The target is a DUF4286 domain-containing protein from Flavobacteriaceae.

Target sequence: MIIYNITMNIDESIHIEWLEWIKEYVQQILATNLFAKVVLIKVLVDEDMSGITYSVQYYVNSKLDLEVFQNKYYADFQSIALKRFGDKMLIFSTELELIEEFKFIKSQ

Starting nanobody, numbered sequentially along the chain: EVQLVESGGGQVETGGSLRLSCQASGSFSSILGLAWFRQRPGKEREFVATIQQQSGTTTYGSSVKGRFTISRDNAKSTVYLQMNSLKPEDTAVYYCYAQRRFSRSWGQGTQVTVSS

This is the structural model for those sequences.
């Protein structure tokens, strides 16, 4: 399982519009059936300067599916985002490998 | 906690060049990406350039594309902004920005003044 993490810094002036847009975009991306899930996370930081930081985490079943996403959909995402929000939205990415999820296992 | 220190600002004639530096505390490997912003007199802060730490991919604001180049030196934990063909409208305080997964940092800024 690969987690493709996209961290974004969102200018306050576009915050409400961006939130509506990203939620709609994530639904479209989920419809491609490339992803197990997508998680939208607000990063809780002390405010020194304006802007809100979010992480969108795409849980991708395989490296092959990640490559499909990167080649077919991520470039389109960047193009749409640049056109709509310009320089008020910064985008940064990193690839993570999910090694293991733990849960407490209790004998009955 | 990443600390950023800009340097290389100053006064230059129209058509001239300057190179800004931004040194980060700690290792660049923990930073997802770096950026330059600027604030022109009486204007809001605006994006100038970014560089992705893993891929090295760069992007530029439309007003500086073709004239400015962002680069990095991971061994020195430093990001650069090469500014060529400078114009009076490039006069601004230039800020370095670093994004980590769960934190962000701004530098204190360095003044660039382009005289006619």

Every structure here, and the effect of every mutation, is inferred by computation rather than measured.

## Trial 1: positions 52 and 104

Is predicted binding gained or reduced with Q52→L and R104→G? Reduced. The mutations remove a polar side chain from CDR2 and a positive charge from CDR3. Neither design is placed reliably on the target, so contacts cannot explain the drop. The starting design remains the current lead.

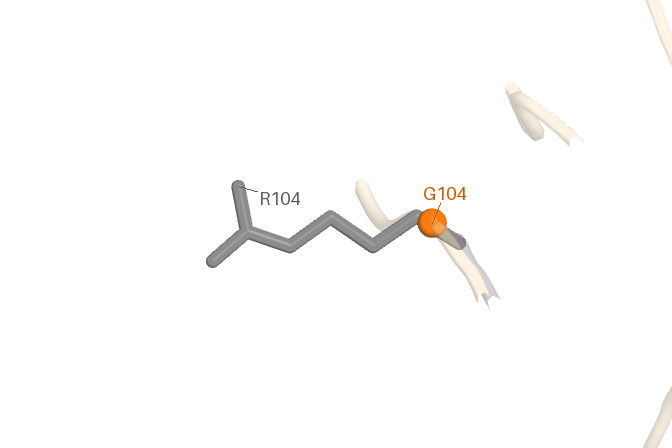
R104→G, with the old binder laid onto the new pose, the old side chain gray and the new residue orange; target residues, blue in these close-ups, are too distant to appear. Each close-up shows one of several predicted models, with close polar atoms joined by dashes; the text goes by what most predictions agree on, which may be fewer bonds.

## Trial 2: positions 97 and 101

Would one anticipate weaker binding with Y97→I and R101→S? No, comparable binding is predicted. CDR3 gives up an aromatic ring and a charge, but the binder's placement stays uncertain. Neither mutation is kept.

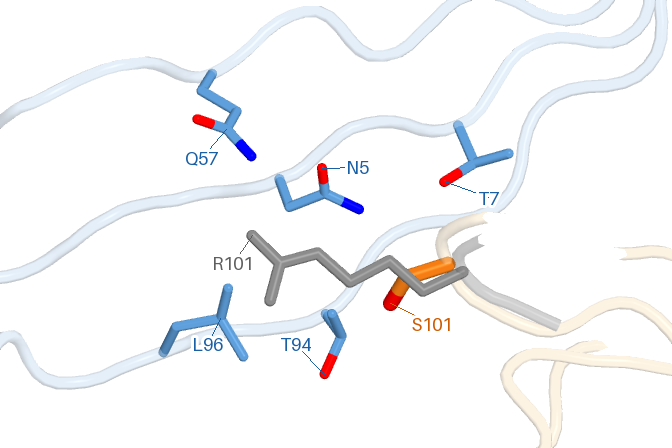
R101→S, with target N5, T7 and Q57.

## Trial 3: positions 34 and 101

With L34→F and R101→V, is the binder expected to hold the target as well as before? Yes, and far better. It now settles into a definite pose, with V101 in CDR3 resting against target N5 and hydrogen-bonding through its backbone to target T7. F34 in CDR1 only grazes target F92. Compact, branched valine may suit these target strands better than long, charged arginine, though either mutation could be responsible. This becomes the current lead.

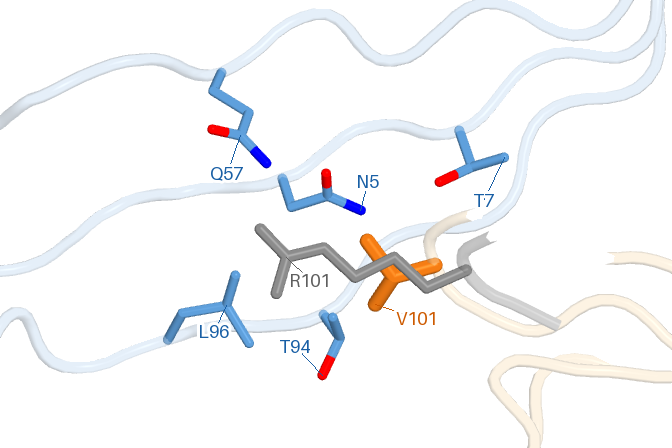
R101→V, with target N5, T7 and T94.

## Trial 4: positions 97 and 102

Say we introduce Y97→F and F102→S: is the prediction gain, loss or no real change? A large loss. Either ring at binder position 97 lies against target F92. However, F102 covers target I41, V43 and S55, whereas serine only brushes V43, and binder V101 loses its backbone hydrogen bond. Uncovering this mostly hydrophobic patch is the likelier cost. The current lead stands.

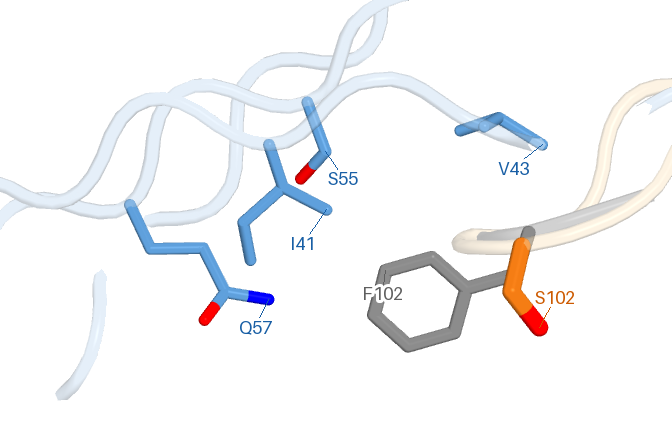
F102→S, with target I41, V43 and S55.

## Trial 5: positions 97, 101 and 104

Do Y97→S, V101→F and R104→K enhance predicted affinity? No, it is greatly diminished, and the pose becomes uncertain. In the current lead, R104 hydrogen-bonds to target T53 and the backbone of target G51. Lysine keeps the charge but lacks arginine's broad hydrogen-bonding head. Losing the ring at 97 or adding bulk at 101 could matter as much. All are dropped.

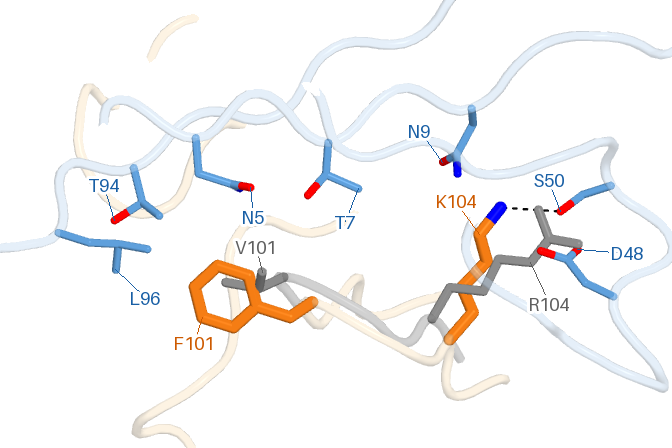
R104→K and V101→F, with target N5, T7 and S50.

## Trial 6: positions 102 and 104

If only variants with better predicted binding make the cut, does F102→M with R104→H qualify? It doesn't; binding goes down. Methionine reaches target I41 but not V43 or S55. Histidine trades arginine's hydrogen bonds for one to target D48 and contact with target V45, which apparently does not compensate. The current lead stays.

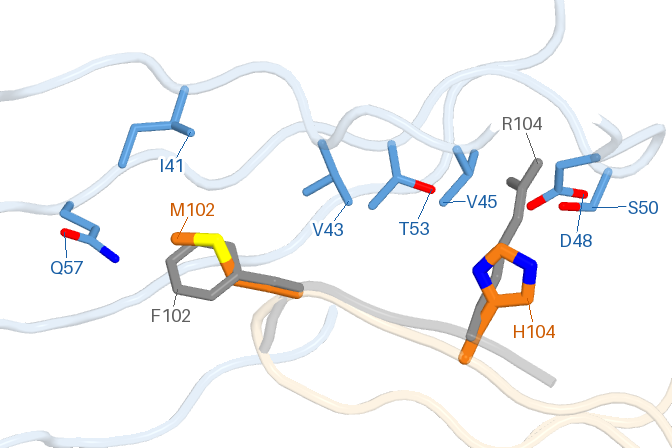
R104→H and F102→M, with target I41, V43, D48 and T53.

## Trial 7: positions 52, 54 and 102

Is predicted binding gained or reduced with Q52→G, Q54→R and F102→Y? Gained. Tyrosine keeps a ring in CDR3 and adds a hydroxyl, exchanging phenylalanine's packing for a hydrogen bond to target Q57. Binder Y97 also gains a hydrogen bond to target N9, and binder R45 meets target M49.

In CDR2, glycine gives up Q52's hydrogen bonds to the backbone of target I91 and S93, while R54 only skims target T94 and E95. No single mutation can be credited, and all three enter the current lead.

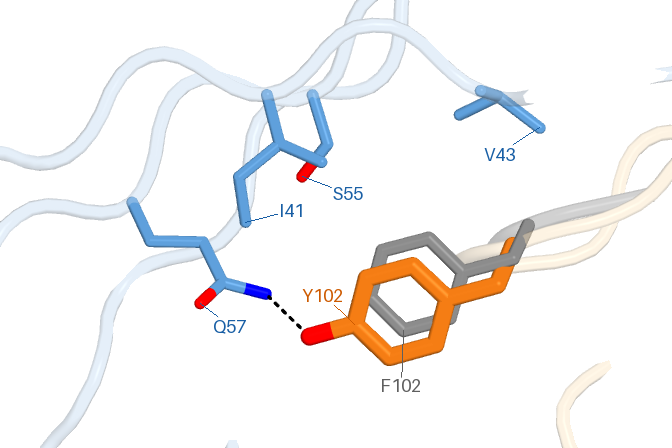
F102→Y, with target I41, V43 and Q57.

## Trial 8: positions 34 and 104

Would one anticipate weaker binding with F34→V and R104→W? Yes, much weaker binding is predicted. Position 34 stays marginal either way. R104, though, now forms a salt bridge with target E47 and hydrogen-bonds to target T53 and the backbone of S50 and G51. Tryptophan lies against target V43, V45 and T53 without those bonds, suggesting that hydrophobic bulk is a poor substitute beside this acidic loop. Neither is kept.

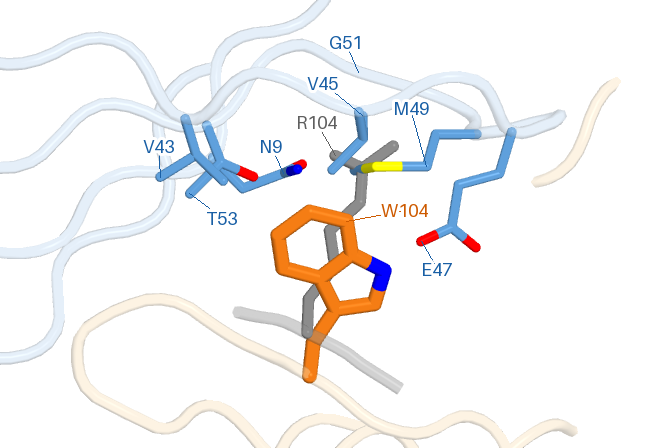
R104→W, with target V45, E47, G51 and T53.

## Trial 9: positions 101, 102 and 104

With V101→R, Y102→F and R104→Q, is the binder expected to hold on as well? No, far less well, and it cannot be placed reliably. Arginine returns to the spot beside target N5, phenylalanine cannot hydrogen-bond to target Q57, and neutral glutamine cannot form a salt bridge with target E47. Any of these might contribute. The current lead stands.

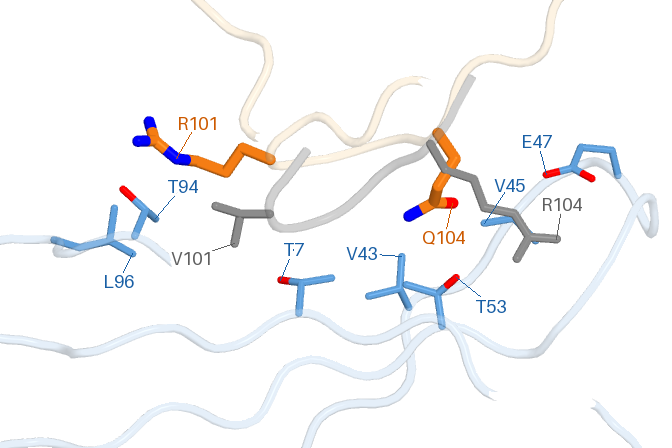
R104→Q and V101→R laid onto the earlier design's pose, with target T7, E47 and T53.

## Trial 10: positions 52 and 101

Say we introduce G52→Q and V101→L: predicted gain, loss or no real change? A large loss. Q52 recovers its bonds to the target backbone, and leucine touches target N5 and L96. Yet the backbone hydrogen bond to target T7 disappears, and binder R104 and W106 lose their bonds to target E47. The longer leucine may displace CDR3, although Q52 could also shift the binder. Both are dropped.

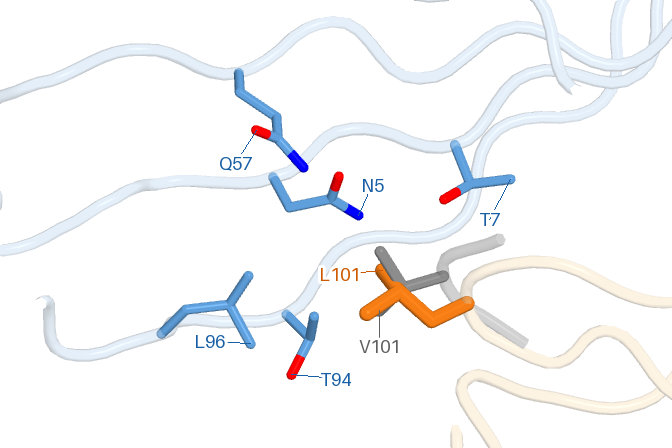
V101→L, with target N5, T7 and L96.

## Trial 11: positions 32 and 34

Do L32→F and F34→L enhance predicted affinity? No, it falls sharply, leaving no dependable pose. In the current lead, L32 in CDR1 nestles against target F92 and T94, where a rigid ring may not fit. F34 makes little contact but could support the binder's loops. The current lead is unchanged.

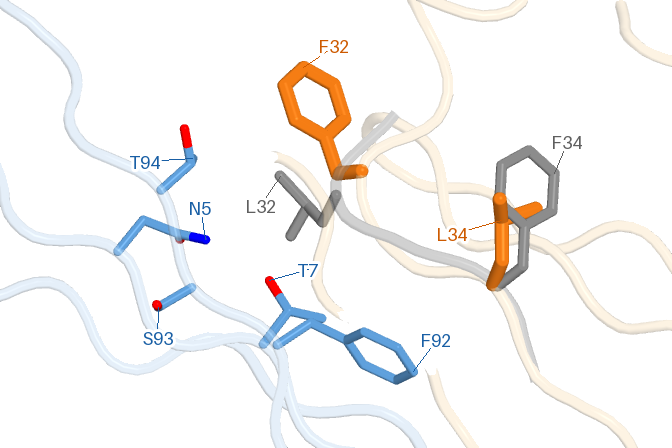
L32→F and F34→L laid onto the earlier design's pose, with target F92 and T94.

## Trial 12: positions 28 and 53

Does F28→Y with Q53→R qualify as a predicted improvement? It qualifies; binding goes up. Neither position, in CDR1 and CDR2 respectively, touches the target consistently before or after. Binder L32 gains contact with target S93, while binder S62 loses a backbone hydrogen bond to target D87. These contacts do not clearly explain the gain. Both mutations join the current lead.

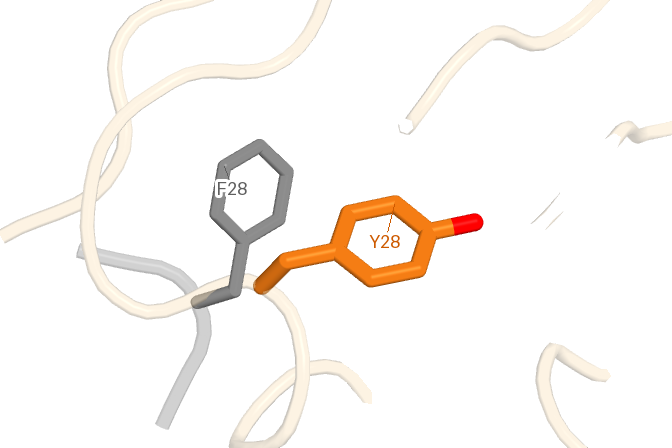
F28→Y, with no target residue near enough to draw.

## Trial 13: positions 51 and 102

Is predicted binding gained or reduced with I51→E and Y102→V? Greatly reduced. Valine cannot hydrogen-bond to target Q57 and only grazes target V43. Binder Y97 also loses its bond to target N9. Position 51 stays at the fringe of target F92, but a charge replacing isoleucine might unsettle CDR2. Neither is kept.

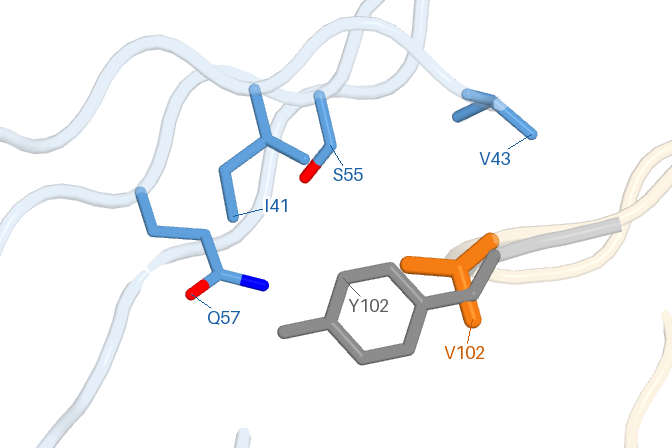
Y102→V, with target V43 and Q57.

## Trial 14: positions 101 and 102

Would one anticipate weaker binding with V101→L and Y102→T? Yes, far weaker binding is predicted, with no settled pose. Threonine has a hydroxyl but is probably too short to reach target Q57. Leucine may again fit poorly beside target N5 and T7. The current lead stays.

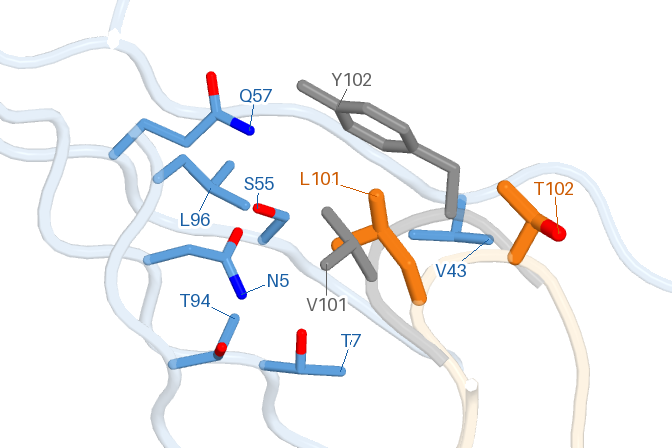
V101→L and Y102→T, with target N5, T7 and Q57.

## Trial 15: positions 100 and 102

With R100→Y and Y102→H, is the binder expected to hold on as well? No, much less well. Either residue at 100 just brushes target T7. Histidine makes only glancing contact around target Q57, without the hydrogen bond, so its smaller ring may fall short. The binder's bond to target N9 and salt bridge with target E47 also vanish. Both mutations are dropped.

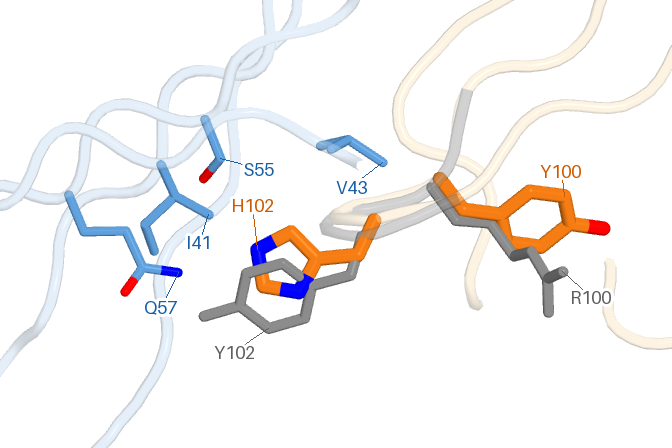
Y102→H and R100→Y, with target I41, V43, S55 and Q57.

## Trial 16: positions 97, 103 and 104

Say we introduce Y97→H, S103→V and R104→N: predicted gain, loss or no real change? A large loss, and the placement becomes uncertain. Histidine may not span target N9 and F92 as tyrosine does, and asparagine lacks the reach and charge that R104 offers target E47. S103 has only slight contact with target V43. The current lead stands.

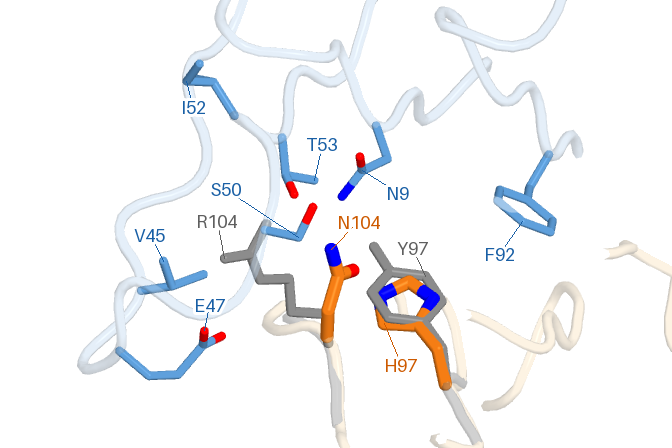
R104→N and Y97→H laid onto the earlier design's pose, with target N9, E47 and F92.

## Trial 17: positions 32 and 101

Do L32→I and V101→S enhance predicted affinity? No, it drops steeply, and no reliable pose remains. Isoleucine branches nearer the backbone than leucine, which may spoil the fit against target F92, S93 and T94. Serine offers target N5 less surface than valine and favors an extended backbone less. Neither is kept.

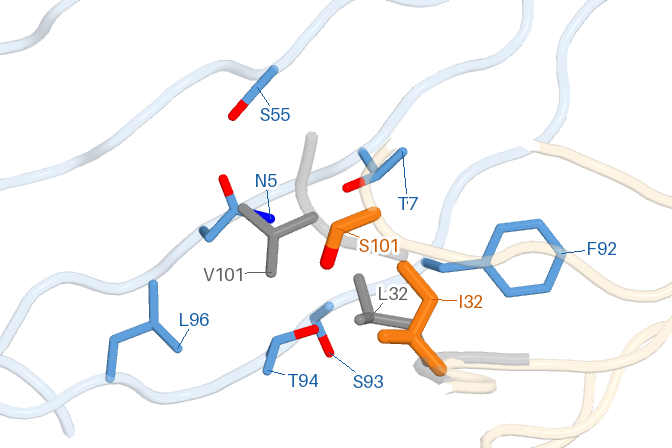
L32→I and V101→S, with target N5, T7, F92 and T94.

## Trial 18: positions 33 and 100

Does G33→Y with R100→S qualify as a predicted improvement? It doesn't; binding falls a long way, and the pose is unresolved. G33 lies at the edge of target F92, where a large ring could clash. R100 only skims target T7, so its contacts reveal little. Both mutations are dropped.

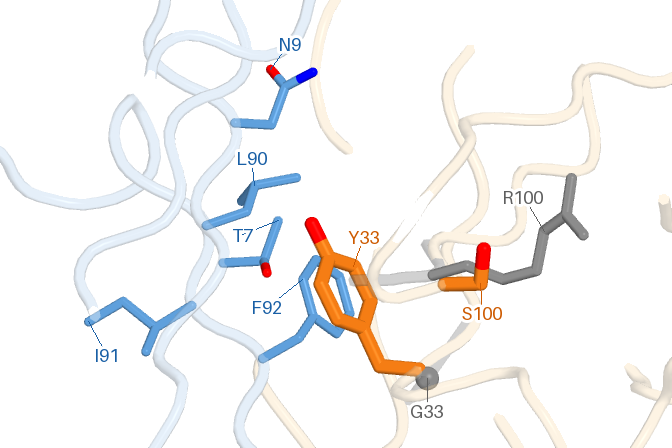
G33→Y and R100→S laid onto the earlier design's pose, with target T7 and F92.

## What this target wants from a binder

The best design comes from trial 12 and is predicted to bind far better than the start. It carries F28→Y, L34→F, Q52→G, Q53→R, Q54→R, R101→V and F102→Y.

Final sequence: EVQLVESGGGQVETGGSLRLSCQASGSYSSILGFAWFRQRPGKEREFVATIGRRSGTTTYGSSVKGRFTISRDNAKSTVYLQMNSLKPEDTAVYYCYAQRVYSRSWGQGTQVTVSS

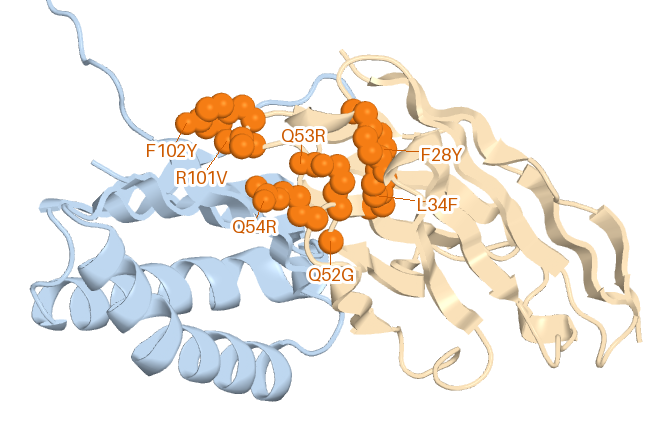
The whole final complex, with the target pale blue, the binder pale orange and side chains that differ from the start as orange spheres.

The predictions favor a binder that covers the target's exposed strands and hydrogen-bonds to the neighboring acidic loop. Target L90 and F92 take largely hydrophobic contact from binder L32, F37, F47, T50 and Y97, with Q99 lying against target T7 and F92.

In CDR3, they favor tyrosine at 97 to reach target N9, compact valine at 101 beside target N5 and T7, and a large aromatic at 102, with tyrosine able to reach target Q57. Arginine at 104 supplies charge for target E47 and hydrogen bonds for S50, G51 and T53. The binder's framework residues R45 and W106 hold the same loop.

The predictions argue against replacing R104, shrinking Y102, swapping V101 for longer or more polar residues, and reshaping L32 or G33. Because every trial combines mutations, these preferences are inferences from patterns rather than isolated effects.